Substitutions in a minibinder against a MarR family regulator

The target is a MarR family winged helix-turn-helix transcriptional regulator from Bacillota.

Target sequence: MNQEYQVLVVLDLLVTQMNKFASRKLKPYGIKFNELNIIRFIEKADGPVYQKTICQEFQLSHSTVVGIVFRLDDLGYLLIGNSRVDKRHTNVTITEKGKQLIQETEDIYQEIIGKMKVIISDEEMSTIIQSVDQIKELFK

Starting binder sequence: MENETEYFDINDPEDREKLYYYWRYVTRVKGVDISLEEFLELASGEVIFEDDDTLIVKGKRNGEEREKTF

Here is the predicted structure of the unmutated complex.
Amino acid sequence: MNQEYQVLVVLDLLVTQMNKFASRKLKPYGIKFNELNIIRFIEKADGPVYQKTICQEFQLSHSTVVGIVFRLDDLGYLLIGNSRVDKRHTNVTITEKGKQLIQETEDIYQEIIGKMKVIISDEEMSTIIQSVDQIKELFK
Amino acid sequence: MENETEYFDINDPEDREKLYYYWRYVTRVKGVDISLEEFLELASGEVIFEDDDTLIVKGKRNGEEREKTF
């Protein structure tokens, strides 16, 4: 059905629009929304994160992750180094500047969620999270 | 995660940026003393990177295969 195909178009458009919205607000920080998502992922890990783990979590190529992580290191949000436990692996940790970035940009996430909640209820939000999480696993 | 092999065209600006960051990795993390010019010369033509812990740069120049591990 042509109507069912439209779900693919509107989902793609929604992600694009949310990324643009967030990235415009992130311009003063020199980063894009996907890069902020990576910084927050590393902060939640509460310790060093291997680049391979980032590749797996975000479904990005190794060269893409290397570029992002080094650029974020250049900006002072992340720190790249070899693990003292396993020197064969390069790991990434968050800096104090990165932690402050997360604090200063929390309102961007809250604003996006707030816009969505004008349209959808808390129950619908939970259903969307669960359904999308299950659907994305079919494409792994 | 499986080892990843990537191909780079040094004439593509996006690929040159990725190779620049690989050079940053080699010099800053692995401590190898190599200039960007020397690294890009090694990477001229097709370049394959196989491991985030071991960077293997393979290229061809004048039909001769070249390989360097970092």

Every structure and binding effect described here is a computational prediction, not a measurement.

Q: The binder's Met1 grazes target Gln56, Phe8 rests against target Ser63, and Tyr22 touches target His62 and Ser63, hydrogen bonding to the histidine. Do Met1Gln, Phe8Tyr and Tyr22Thr improve complementarity at the interface?

A: No, predicted binding worsens, and the variant has no reliable placement on the target. Threonine may be too short to replace Tyr22, though any of the three substitutions could be responsible.

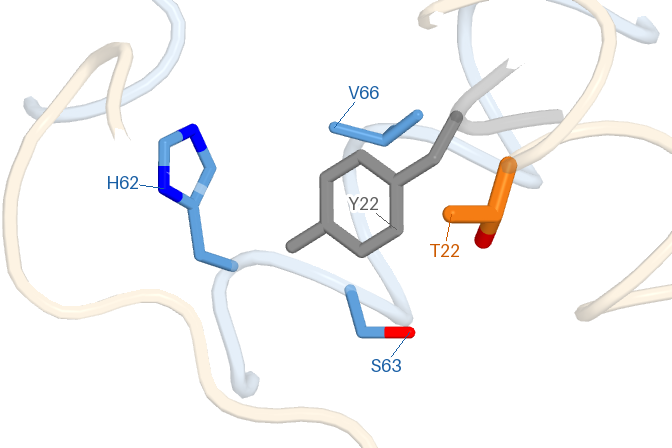
Tyr22Thr near target His62, Ser63 and Val66, with the old side chain gray, the new one orange and target residues blue. These views use one predicted model apiece and draw its polar contacts as dashes; only those that persist from model to model count as bonds in the text.

Q: Should I prioritize Phe8Leu, Thr27Val and Glu64Lys when choosing which binders to make? Of these binder residues, only Phe8 has a steady contact, with target Ser63.

A: No, deprioritize this variant; predicted binding falls. Its contacts are uncertain, but leucine may be a poor stand-in for the flat ring in this loop.

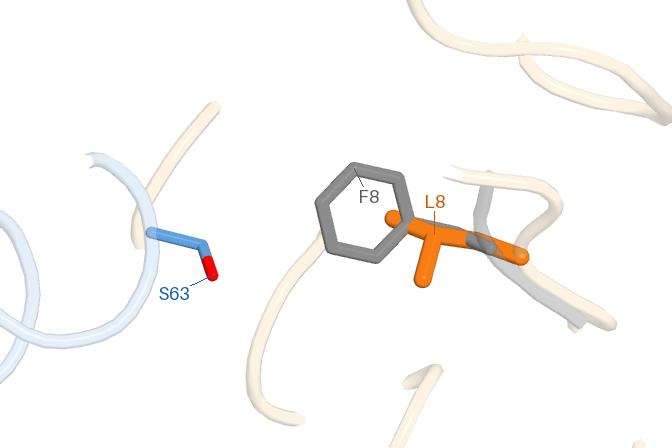
Phe8Leu beside target Ser63.

Q: Would Lys18Asn make the binder better? Lys18, in the binder's first helix, lies against target Ser63.

A: Probably not; the prediction looks worse, and no convincing complex emerges. This substitution stands alone, so the loss belongs to it. Asparagine plausibly lacks the reach of lysine's long side chain.

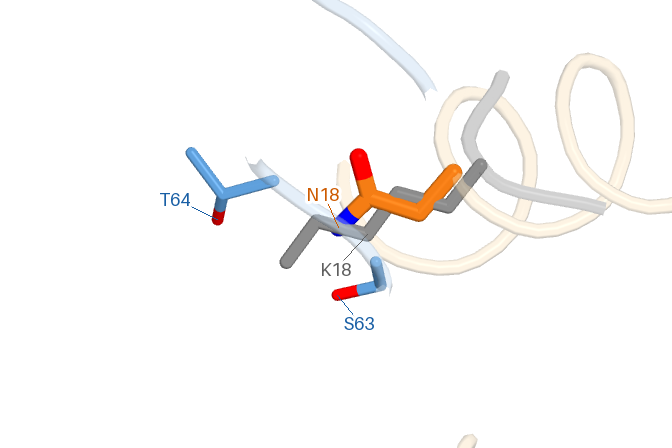
Lys18Asn beside target Ser63 and Thr64.

Q: Is combining Phe8Gln, Tyr21Val and Tyr22Leu harmful or helpful? The binder's helical Tyr21 covers target Gly67 and Phe70, while its Phe8 and Tyr22 meet target Ser63, with Tyr22 also bonding to target His62.

A: Harmful, the prediction suggests. The bound arrangement is unresolved. Removing three aromatic rings may leave too little surface against the target's helix.

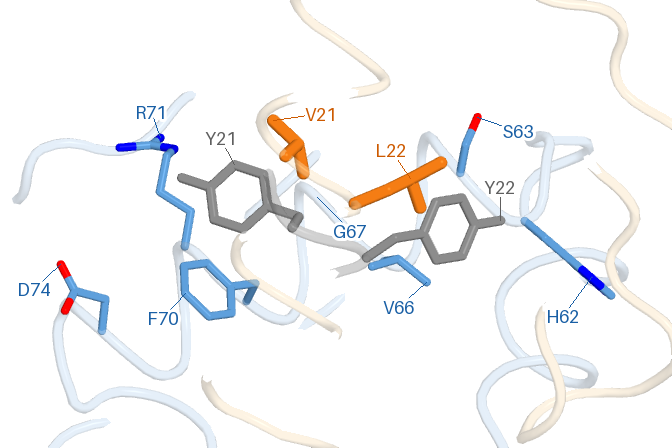
Tyr21Val and Tyr22Leu near target His62, Ser63, Gly67 and Phe70.

Q: Is binding preserved with Met1Ile, Glu6Arg and Asp53Asn? The binder's Met1 brushes target Gln56, its loop residue Glu6 hydrogen bonds to target Ser61 and Ser63, and its strand residue Asp53 touches target His89.

A: No, predicted binding is reduced, with no dependable structure to inspect. One possible cause is that arginine cannot accept hydrogen bonds as glutamate does.

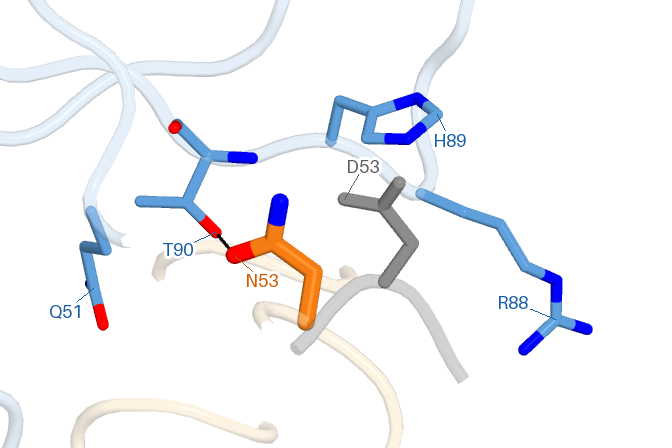
Asp53Asn near target Gln51, Arg88, His89 and Thr90.

Q: Does Lys18Asn improve complementarity when joined by Lys60Tyr and Glu65Trp? Binder Lys18 meets target Ser63, whereas the other two sit on strands without steady target contacts.

A: No, computed binding worsens and the binder's position is uncertain. Lys18Asn is already unfavorable alone, and the added aromatics do not rescue it.

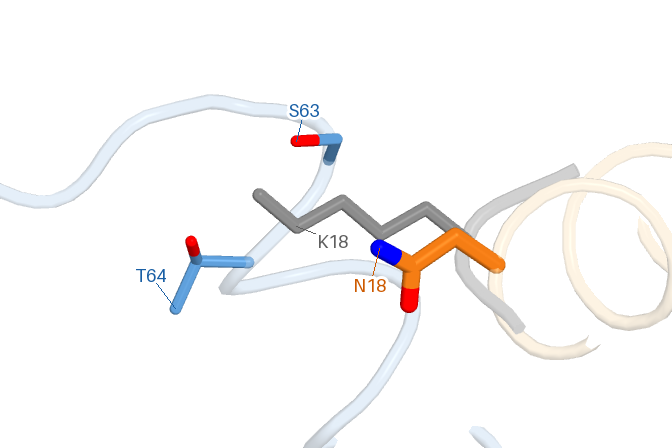
Lys18Asn with target Ser63 and Thr64.

Q: Should I prioritize Met1Trp, Tyr21Thr and Tyr22Ser? Binder Met1 only skims target Gln56, while the two tyrosines together cover target His62, Ser63, Gly67 and Phe70.

A: No, binding is expected to fall, and the model settles on no clear complex. Threonine and serine keep a hydroxyl but probably cannot fill the space the rings occupy.

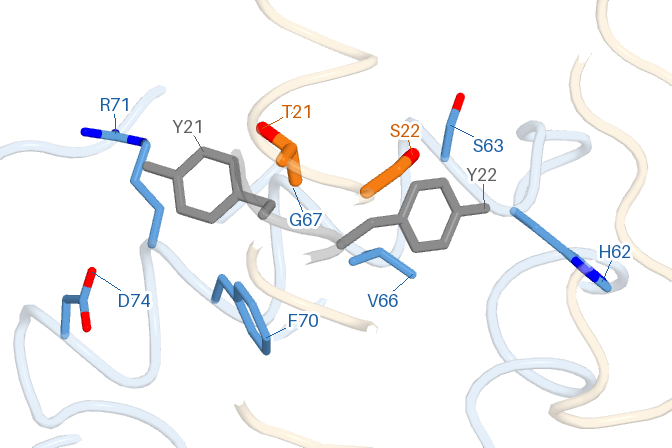
Tyr21Thr and Tyr22Ser near target His62, Ser63, Gly67 and Phe70.

Q: Would Tyr21Ser, Arg24Tyr and Arg28Lys make the binder better? Along its first helix, Tyr21 and Arg24 touch target Phe70, Arg24 forms a salt bridge with target Asp74, and Arg28 pairs with target Asp73 and Asp74.

A: Probably not; it looks worse in the prediction. The new contacts cannot be trusted, but losing the ring at 21 and a positive charge facing the aspartates could both contribute.

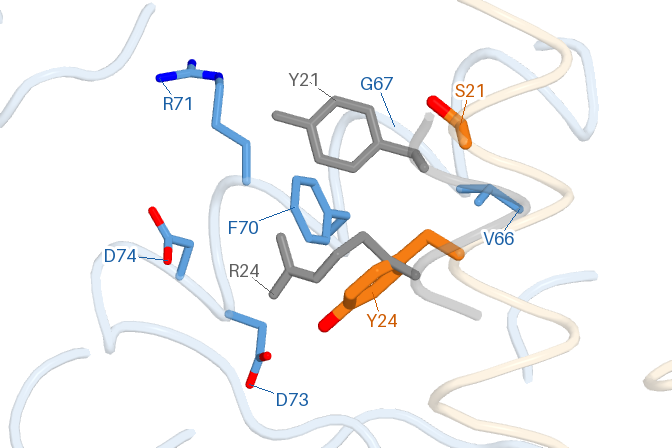
Tyr21Ser and Arg24Tyr near target Gly67, Phe70, Asp73 and Asp74.

Q: Are Phe8Trp, Tyr21Lys and Asp52Asn together harmful or helpful? Binder Phe8 meets target Ser63, Tyr21 covers target Gly67 and Phe70, and the binder's loop residue Asp52 has no steady partner.

A: Apparently harmful to predicted binding, with no well-defined complex. Glycine leaves an exposed patch on a helix, which a flat ring may cover better than a flexible, charged lysine.

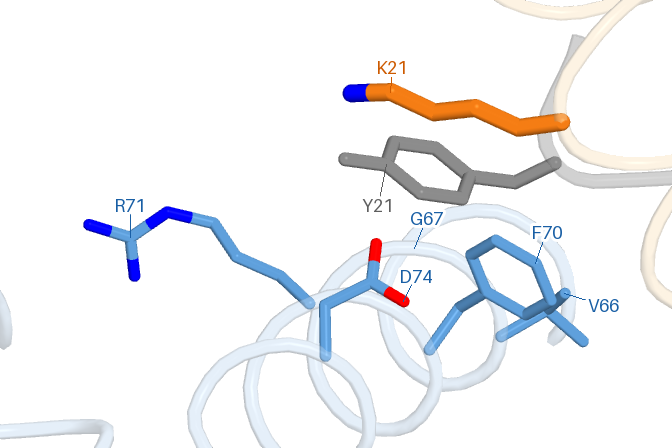
Tyr21Lys near target Val66, Gly67, Phe70 and Arg71.

Q: Is binding preserved with Phe8Gln, Asp52His and Asp53Tyr? The binder's Phe8 and Asp53 touch target Ser63 and His89, respectively, while its Asp52 makes no lasting contact.

A: No, modelled binding is reduced, and the docking is uncertain. The lost ring at 8 or the added bulk at 53 might be responsible. The starting sequence remains the best design so far.

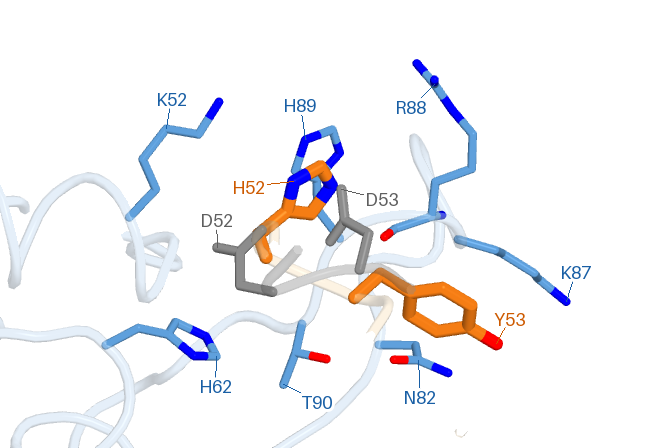
Asp53Tyr and Asp52His, overlaid on the earlier design's pose, near target Lys52, Arg88, His89 and Thr90.

Q: Do Tyr25Phe, Val29Leu and Phe49Met improve complementarity? In the binder's first helix, Tyr25 touches target Phe70 and hydrogen bonds to target Thr90, while Val29 just reaches target Phe70, Ile80, Asn82 and Thr90. Phe49, on the binder's first strand, has no steady contact.

A: Yes, predicted binding improves, and all three substitutions are carried forward. Phe25 keeps target Phe70 but gives up Thr90. Leu29 settles against target Phe70, Ile80 and Asn82, with a backbone hydrogen bond to the last, and Met49 reaches target His62.

Elsewhere, binder Tyr21 gains target Val66 and binder Asp52 gains target Gln51. Binder Glu4 and Asp53 stop packing against target His62 and His89, respectively, and Arg28 loses its salt bridge to target Asp74. Fuller nonpolar packing may outweigh these losses, though no single substitution can take the credit.

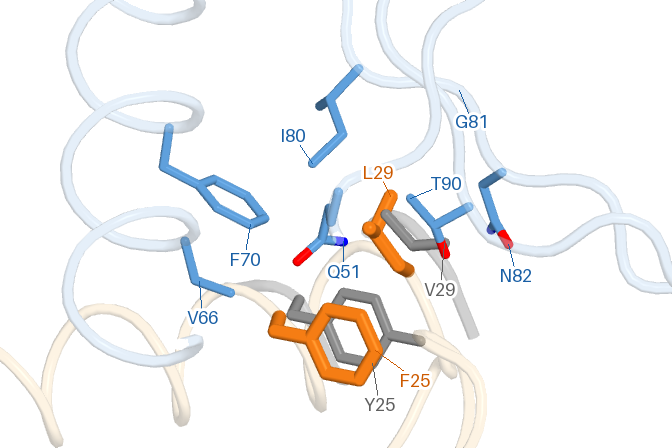
Val29Leu and Tyr25Phe near target Phe70, Ile80, Asn82 and Thr90.

Q: Should I prioritize adding Arg24Ala, Met49Glu and Asp51Asn? Binder Arg24 engages target Phe70 and Asp74, Met49 lies against target His62, and the binder's loop residue Asp51 grazes target His89.

A: No, predicted binding falls far below that of the best design so far, and no credible complex remains. Alanine cannot form the salt bridge, and glutamate puts a charge where methionine packed; either could be costly.

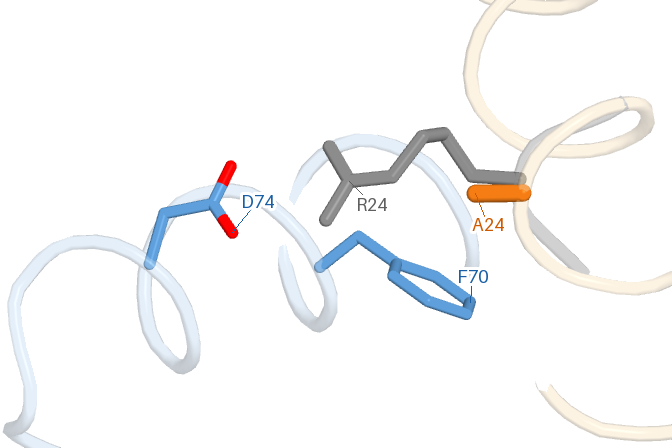
Arg24Ala, overlaid on the earlier design's pose, beside target Phe70 and Asp74.

Q: Would Glu50Asp make the binder better? Glu50 sits on its first strand with no steady target contact.

A: Probably, yes; the prediction improves and the substitution is kept. Asp50 itself only brushes target His62. Binder Asp52 trades its contacts with target Gln51 and Lys52 for packing and a salt bridge with target Arg88, and Leu29 adds target Gly81. The shorter side chain may act indirectly, by letting the neighboring loop shift.

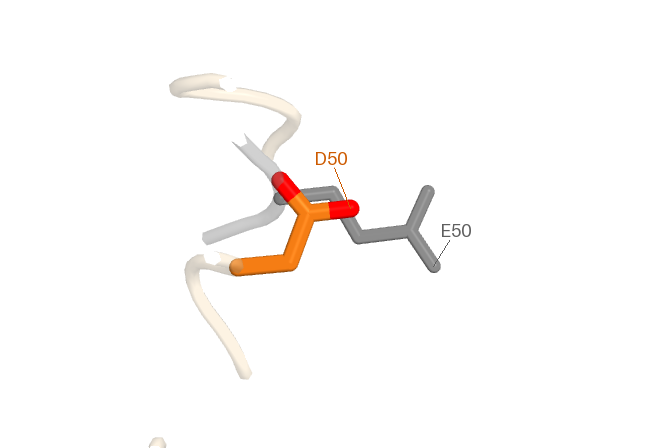
Glu50Asp, with no target residue close enough to draw.

Q: Is adding Thr5Ile, Ser44Asn and Ile48Lys harmful or helpful? The first two positions lie in binder loops and the third on a strand, none steadily touching the target.

A: Helpful, according to the prediction, so all three join the best design so far. The new residues make no steady target contacts either, leaving the gain unexplained.

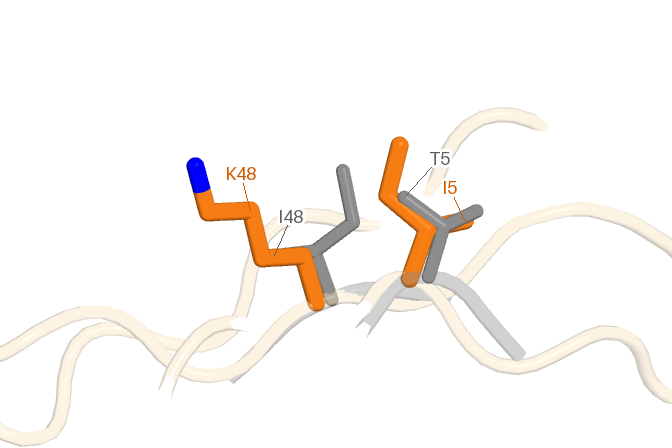
Thr5Ile and Ile48Lys, with no target residue close enough to draw.

Q: Is binding preserved with Glu6His, Phe25Lys and Arg28Lys? Binder Glu6 hydrogen bonds to target Ser61 and Ser63. Phe25 and Arg28 both lean on target Phe70, and Arg28 also pairs with target Asp73.

A: No, predicted binding is greatly reduced, and the binder cannot be placed reliably. A charge in the nonpolar cluster around target Phe70 is a plausible cause, as is disturbing the bonds to the serines.

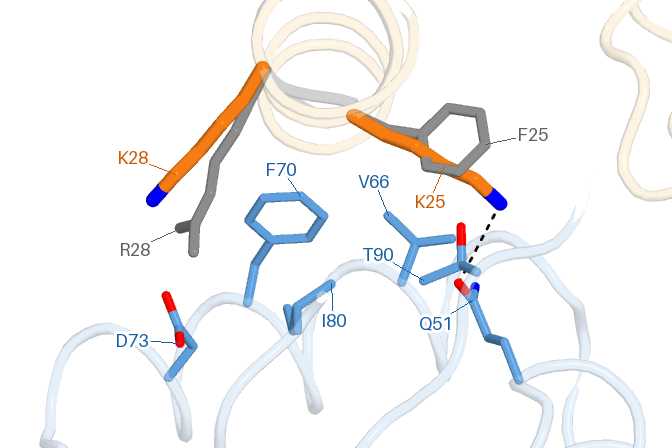
Phe25Lys and Arg28Lys near target Val66, Phe70, Asp73 and Ile80.

Q: Do Glu6Leu, Phe8Glu and Met49Asp improve complementarity? Binder Glu6 bonds to target Ser61 and Ser63, Phe8 touches target Ser63, and Met49 meets target His62.

A: No, computed binding worsens sharply, leaving no trustworthy contacts. The chemistry seems reversed: leucine's side chain cannot hydrogen bond, while two nonpolar packing residues become acids.

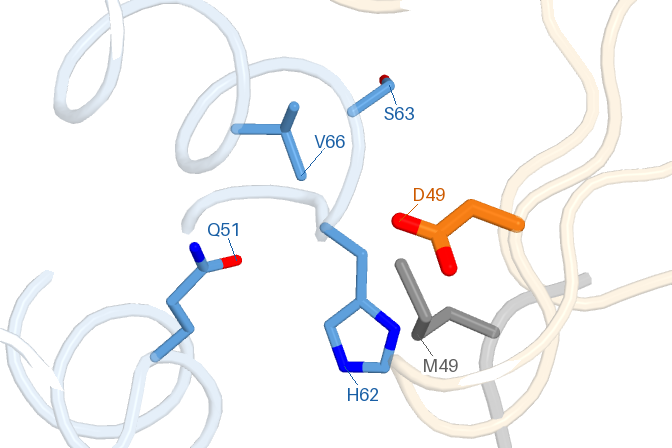
Met49Asp near target Gln51, His62, Ser63 and Val66.

The best design overall carries Thr5Ile, Tyr25Phe, Val29Leu, Ser44Asn, Ile48Lys, Phe49Met and Glu50Asp. It is predicted to be far better than the start, and its interface is modelled with confidence.

Final binder sequence: MENEIEYFDINDPEDREKLYYYWRFVTRLKGVDISLEEFLELANGEVKMDDDDTLIVKGKRNGEEREKTF

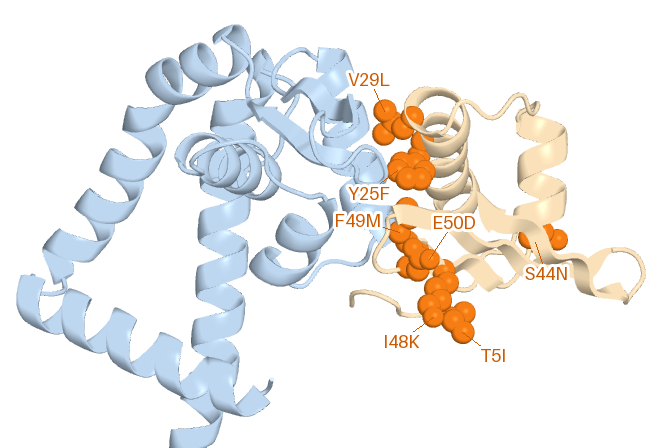
The whole final complex, with the target pale blue, the binder pale orange and side chains that differ from the start as orange spheres.

The predictions favor a binder helix that surrounds target Phe70 with aromatic and nonpolar side chains. Binder Tyr21, Phe25 and Leu29 do this, with Tyr21 extending over target Val66 and Gly67, and Leu29 reaching target Ile80, Gly81 and Thr90. Alongside them, binder Arg24 and Arg28 supply long, positive side chains for target Asp74 and Asp73, respectively.

Around target Ser61, His62 and Ser63, the favored binder has a hydrogen bond acceptor at Glu6, rings at Phe8 and Tyr22, and long side chains at Lys18 and Met49. It also has aspartate rather than glutamate at 50. Nearby in the final model, binder Asp51 and Asp53 engage target His89, and Asp53 hydrogen bonds to target Gln51 and the Thr90 backbone.

The predictions argue against asparagine at binder position 18. More tentatively, because these substitutions come in groups, they argue against removing the rings at 8, 21 and 22, replacing Glu6 or the two arginines, and putting a charge at 25 or 49.